The target is an antibiotic biosynthesis monooxygenase from Alphaproteobacteria.

Target sequence: MTQKQIQLTGAMICTTERLAEVRAALPEHIRLTRLEPGCLKFDVVERDGGRFEVDELFSDRAAFDAHQARGAASDWARVTAGLPREYEISEV

Starting nanobody, numbered sequentially along the chain: QVQLVESGGGSAQPGGSLRLSCAVSGSTSNIREAGWFRQAPGKQRELVARIERESGITNYADSVKGRFTISRDNGWNTVYLQSNSLKPEDSAVYYCNVKILLPDYNWIIKYWGQGTQVTVSS

Folding the sequences together gives this model.
């Protein structure tokens, strides 16, 4: 049975008022995500204009779903609530 | 939480036809548009056809107008590409995509399938 990896790419746009809090929370979010079973890649790069570009890769659907669930229950979800996001999700 | 699986690819002779299907599993209620893209070796992925849910408006790449038709069932559980009068230049991996809007979260999500190969002999 071939398991397909899940890739998520895209960006979140952070307002100037929330940048300090998002920057402060990001390192722990990255650390915890990279410790998750099945996290193969989790990169975040901050660009001008408060654009946080993400590139994520998970070993299978279950690992991806677990990541989404942990993220939704985390301080990261609180800190980033309501910020616009544009993501692409694919099997690779 | 949407998964897409393309099928219907394969080999064809010039002038032949293939019908590509994109099975959509998961919740389809937030889909706002679907499309077919293709990518040949060494080329960028290009739009082939798209269809908007609310308006029904379709758009096609110039290279396929009059030969290809995008459609879908009423529930958006399957998106189709009827590919007629095939040419060697149509050879590529064909990808289905859907665009989801989650307005409560202010998120736009595009889901992609794994692709299905279409090969038109010369």
């Amino acid at each position: 049975m071939t398991q397909k990896q899940i890739q998520l790419t895209g960006a979140m746009i952070c307002t100037t008022e929330r940048l300090a809090e998002v920057r402060a929370a990001l390192p722990e979010h990255i650390r915890l995500t990279r410790l998750e079973p099945g996290c193969l890649k989790f990169d975040v790069v901050e660009r001008d204009g408060g654009r946080f570009e993400v590139d994520e890769l998970f070993s299978d659907r279950a690992a991806f779903d677990a990541h989404q669930a942990r993220g939704a229950a985390s301080d990261w979800a609180r800190v980033t609530a309501g910020l616009p996001r544009e993501y692409e999700i694919s099997e690779v | 939480q949407v998964q897409l699986v393309e099928s219907g690819g394969g080999s064809a002779q010039p002038g032949g036809s293939l019908r590509l299907s994109c099975a959509v599993s998961g919740s389809t209620s937030n889909i706002r548009e679907a499309g077919w893209f293709r990518q040949a070796p060494g080329k960028q992925r290009e739009l082939v056809a798209r269809i908007e849910r609310e308006s029904g408006i379709t758009n096609y790449a110039d290279s396929v107008k009059g030969r290809f038709t995008i459609s879908r069932d009423n529930g958006w559980n399957t998106v189709y590409l009827q590919s007629n009068s095939l040419k060697p230049e149509d050879s590529a991996v064909y990808y289905c995509n859907v665009k989801i809007l989650l307005p409560d979260y202010n998120w736009i999500i595009k889901y992609w399938g794994q692709g299905t190969q279409v090969t038109v002999s010369s």

All structures and binding outcomes here are computed predictions, not measurements.

## Step 1: positions 106 and 111

In the N106->L + Y111->D variant, predicted recognition of the target is far poorer. In the starting design, which remains the template, CDR3 residue N106 rests against target P84 and shares a backbone hydrogen bond with target R85, while Y111 covers target I89. The variant has no reliable placement. A carboxylate beside isoleucine is plausibly costly, but either edit could be responsible.

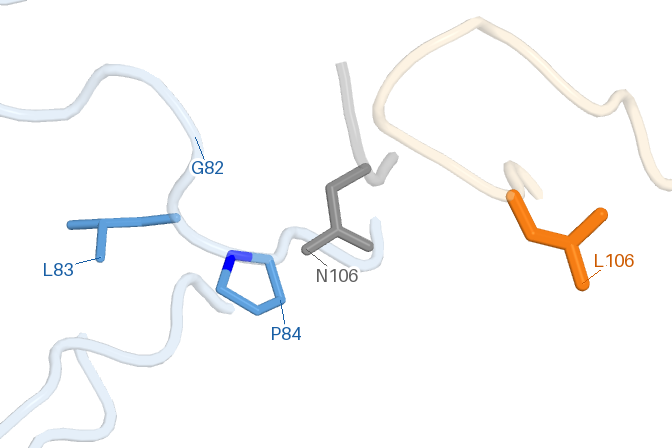
N106->L laid onto the earlier pose near target G82, L83 and P84, with the old side chain gray, the new one orange and target residues blue. Dashes in these pictures mark polar contacts in a single prediction; the description keeps to bonds found in a majority of the models.

## Step 2: position 109

Variant I109->L shows a predicted gain in affinity and becomes the template. In CDR3, I109 touches only target I89, whereas leucine also reaches target Y87. Next door, binder K110 gains a salt bridge with target E86. Moving the branch point one carbon outward seems to fit this hydrophobic patch better.

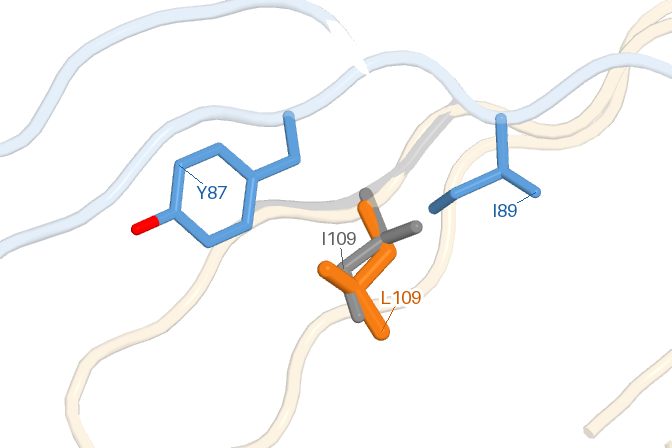
I109->L beside target Y87 and I89.

## Step 3: positions 109 and 111

The predicted binding outlook for L109->I + Y111->R is strongly negative. The template's L109 meets target Y87 and I89, with Y111 also on I89, but the variant cannot be placed with confidence. Since the first edit restores the starting sequence, which does dock, Y111->R accounts for the lost pose. A charged group probably makes a poor cover for target I89.

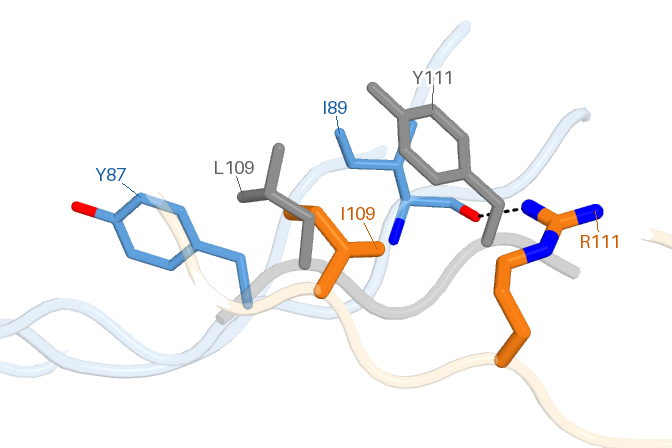
L109->I + Y111->R beside target Y87 and I89.

## Step 4: positions 109 and 111

If L109->V + Y111->T is tested, it is expected to come out far behind the template. No dependable complex emerges. Both new side chains are short and branch near the backbone, so they may fail to cover target Y87 and I89 as leucine and tyrosine do. Their separate costs are unknown.

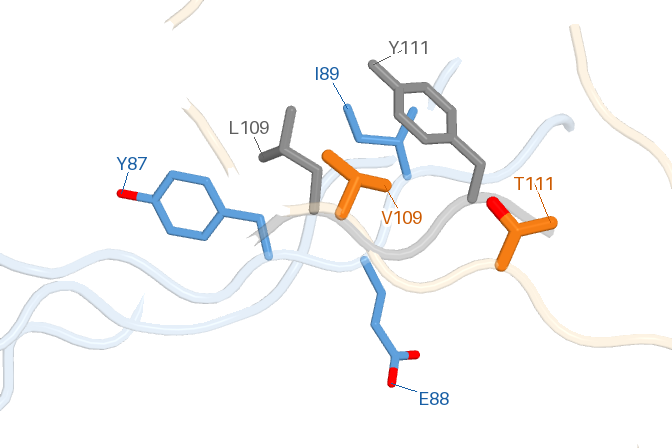
L109->V + Y111->T beside target Y87, E88 and I89.

## Step 5: positions 105 and 111

Against the target, Y105->F + Y111->V makes for a much worse predicted binder, with no settled pose. Binder Y105, in CDR3, only grazes target G82 and L83, and its edit removes just a hydroxyl. Losing the ring over target I89 is the likelier cause, though that edit is not isolated.

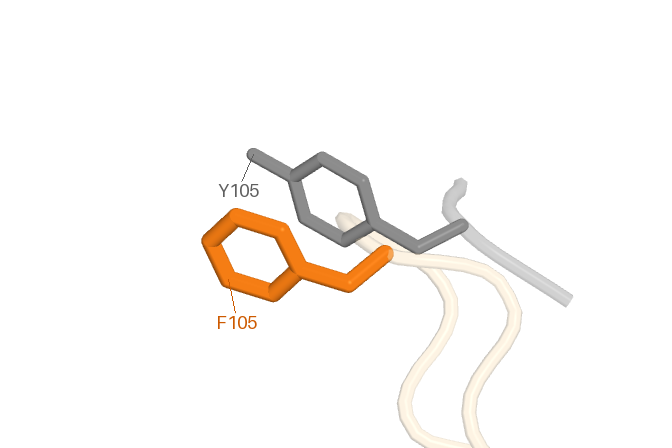
Y105->F, with no target residue close enough to be drawn.

## Step 6: position 107

W107->R, applied to the template, is predicted to yield a much looser binder. The CDR3 tryptophan lies against target R85 and Y87. Arginine keeps only the R85 contact, and binder N106 slips off target P84. A broad indole suits packing against arginine, whereas a second positive charge may be repelled.

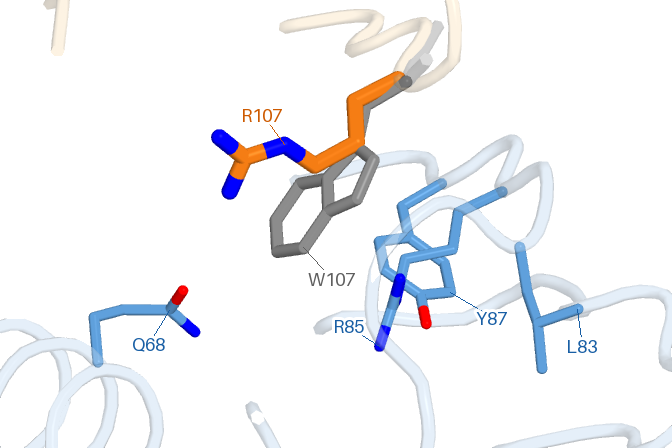
W107->R among target Q68, L83, R85 and Y87.

## Step 7: positions 99 and 108

In the K99->L + I108->K variant, modeled recognition is better, and both CDR3 edits enter the template. Position 99 has no lasting target contact before or after. K108 keeps isoleucine's backbone hydrogen bonds to target R85 and Y87 and its packing against target E86, while binder K110 loses its salt bridge to E86. Lysine may suit this acidic neighborhood, but the contacts neither explain the gain nor assign it to one edit.

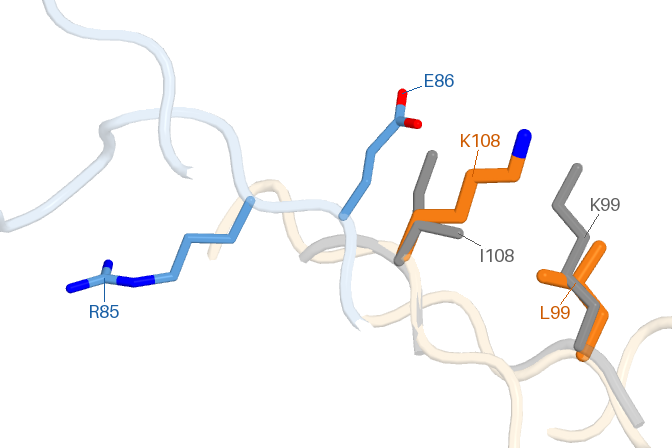
K99->L + I108->K with target R85 and E86.

## Step 8: positions 108 and 111

Variant K108->L + Y111->H shows a large loss in predicted affinity. No convincing arrangement replaces the template's, where K108 meets target E86 and Y111 meets target I89. Leucine removes a positive charge near an acid, and histidine offers a smaller, more polar ring. Either could contribute.

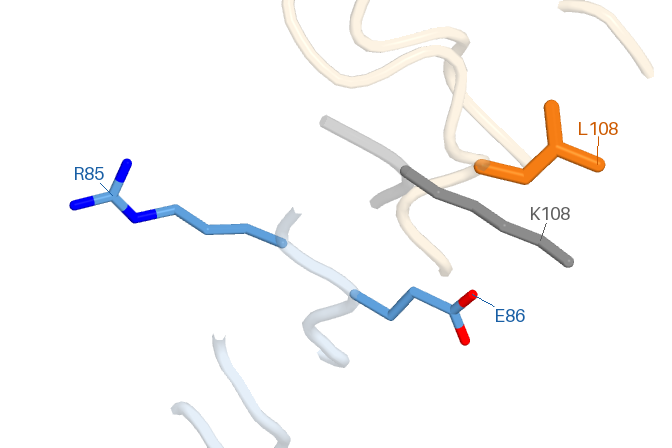
K108->L laid onto the earlier pose beside target R85 and E86.

## Step 9: position 110

For K110->E, the computed binding outlook is strongly negative. In CDR3, K110 pairs its backbone with target Y87 and I89 and leans on target E88. The variant docks differently: E110 forms a salt bridge with target R47 and hydrogen bonds to the backbone of target E46 and D48, close to D48's like charge. Repulsion from target E86 and E88 plausibly disfavors the original site.

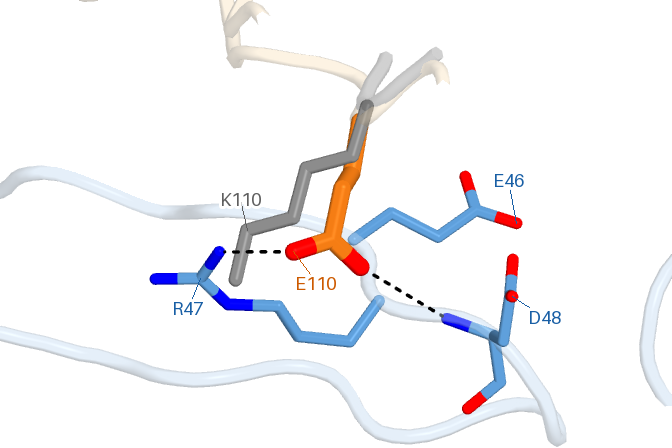
K110->E near target E46, R47 and D48, with the old binder laid onto the new pose.

## Step 10: positions 106 and 108

N106->G + K108->R is expected to come out behind the template. Both positions keep their backbone pairing, but glycine gives up asparagine's packing against target P84 and its hydrogen bond to the backbone of target G82. Arginine loses lysine's contact with target E86. The side chains appear to add something beyond strand pairing, though the cost cannot be divided between them.

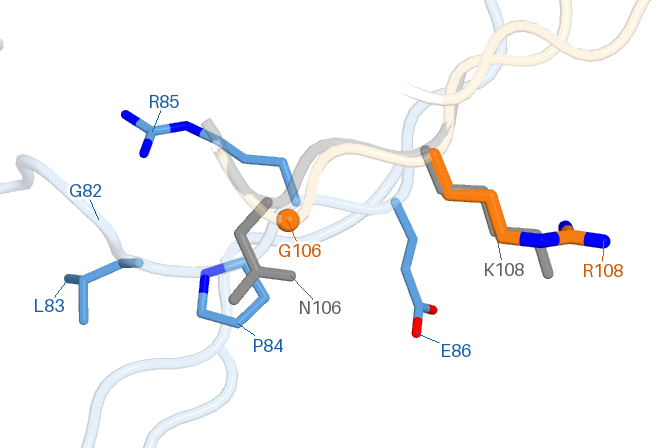
N106->G + K108->R along target G82 through E86.

## Step 11: positions 109 and 111

L109->R + Y111->I makes for a far worse binder in the prediction, and its position on the target is unresolved. Arginine brings charge to where leucine meets target Y87 and I89, while isoleucine removes the ring over I89. Both plausibly disturb the same hydrophobic patch.

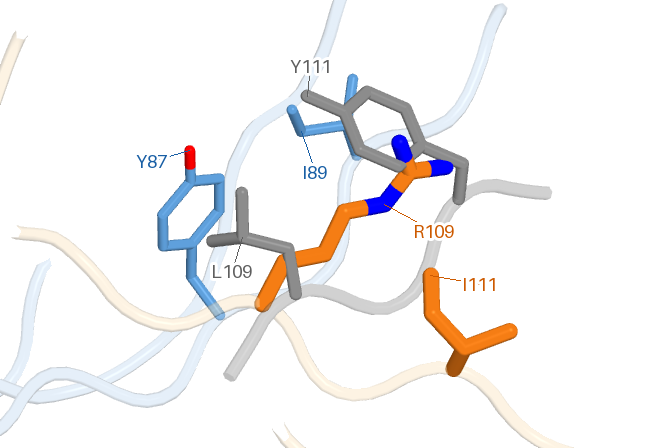
L109->R + Y111->I beside target Y87 and I89.

## Step 12: positions 107 and 108

Applied to the template, W107->D + K108->D yields a much looser predicted binder, without a reliable pose. The pair removes the indole from target R85 and puts an acid where lysine touches target E86. Aspartate might attract R85, but lost packing and repulsion from E86 probably outweigh any such benefit.

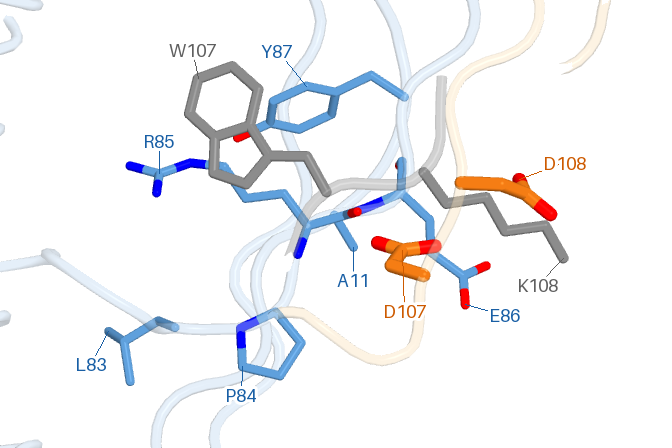
W107->D + K108->D laid onto the earlier pose near target R85, E86 and Y87.

## Step 13: positions 106 and 109

In the N106->H + L109->S variant, computed recognition is far poorer, and no well-defined complex forms. Histidine may be too bulky for asparagine's place by target G82 and P84. Small, polar serine is unlikely to replace leucine against target Y87 and I89. The result does not separate these effects.

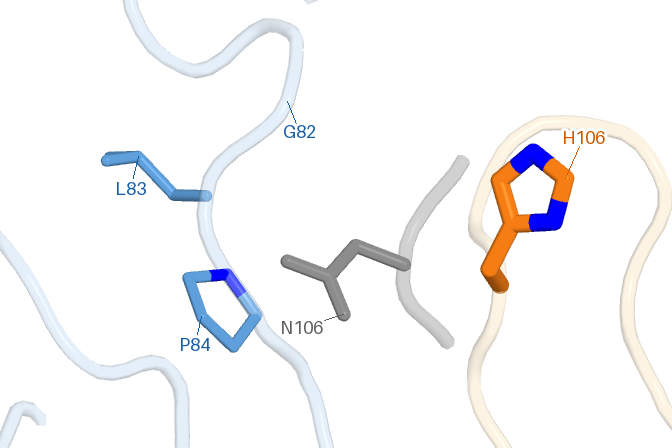
N106->H laid onto the earlier pose near target G82, L83 and P84.

## Step 14: positions 105 and 110

Variant Y105->L + K110->R shows a gain in predicted affinity and becomes the template. Leucine, like tyrosine, only brushes target G82 and L83. Arginine retains the positive charge and the backbone hydrogen bonds to target Y87 and I89, but loses lysine's packing against target E88. The contacts leave the gain unexplained, and neither edit earns sole credit.

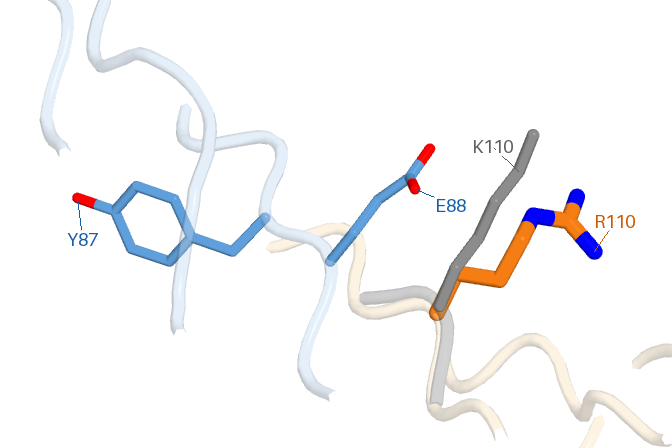
K110->R beside target Y87 and E88.

## Step 15: position 107

The modeled binding outlook for W107->S is negative. Serine still touches target R85, and binder R110 picks up a contact with target E88. Serine offers much less surface than tryptophan, however, which suggests that the broad ring matters. The arginine and aspartate variants lack it too.

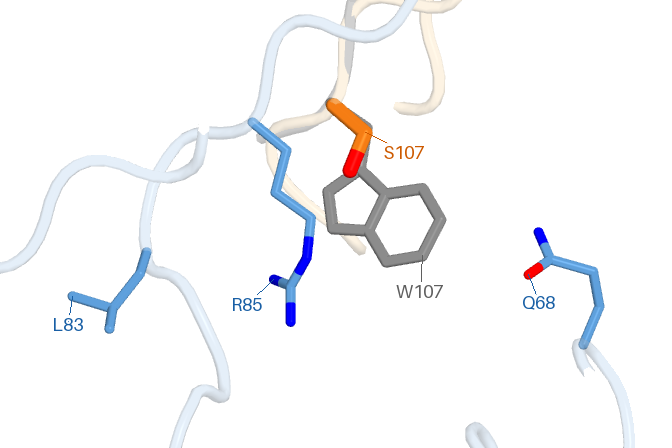
W107->S near target Q68, L83 and R85.

## Step 16: position 109

If L109->F is tested, it is predicted to fall far behind the template. Phenylalanine reaches the same target residues as leucine, Y87 and I89, but binder N106 loses its hydrogen bond to target G82. The larger ring may shift the paired strand, so shape seems to matter here as well as hydrophobicity.

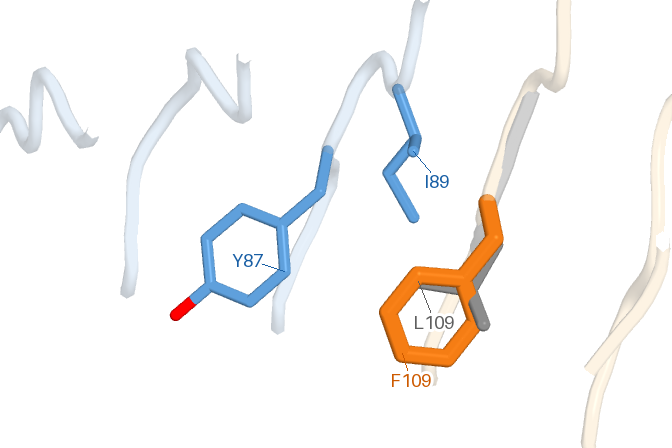
L109->F beside target Y87 and I89.

## The resulting design and what the target wants

The best design is the template from step 14, carrying K99->L + Y105->L + I108->K + I109->L + K110->R. It is predicted to bind far better than the start, with a confidently modeled interface.

Final sequence: QVQLVESGGGSAQPGGSLRLSCAVSGSTSNIREAGWFRQAPGKQRELVARIERESGITNYADSVKGRFTISRDNGWNTVYLQSNSLKPEDSAVYYCNVLILLPDLNWKLRYWGQGTQVTVSS

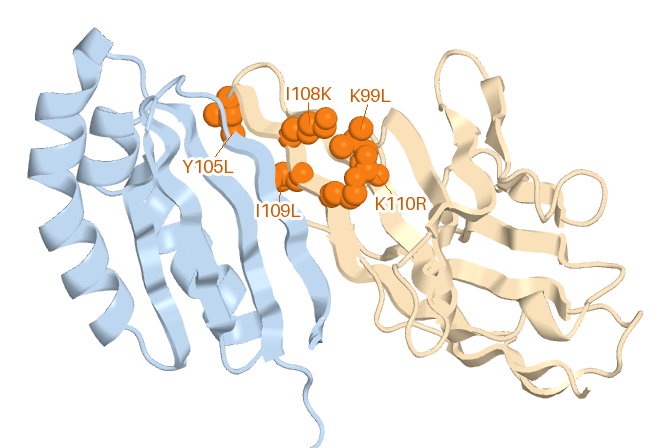
The whole final complex, with the target pale blue, the binder pale orange and side chains that differ from the start as orange spheres.

The predictions favor a binder whose residues 106 to 112 pair with the target strand from R85 to I89, through backbone hydrogen bonds at binder positions 106, 108, 110 and 112. Unedited framework residues add hydrogen bonds: Q1 to target D65, Q3 to target E91 and W112 to target E88. Q3 also rests on target R61, and W112 on target S90.

Over target Y87 and I89, the favored binder residues are leucine at 109 and tyrosine at 111. Leucine beats both isoleucine and phenylalanine as single edits. Every variant lacking Y111 loses a reliable pose, although only arginine's effect can be isolated. Against target R85, the predictions prefer tryptophan at 107. Asparagine at 106 appears to suit target G82 and P84, on evidence from paired edits only.

Near target E86 and E88, the favored combination is lysine at 108 and arginine at 110. Each arrives with a leucine, at 99 and 105 respectively, so individual contributions remain open. The predictions argue against acids at 108 and 110, arginine or small polar residues at 107, a change of size or polarity at 109, and giving up the tyrosine at 111.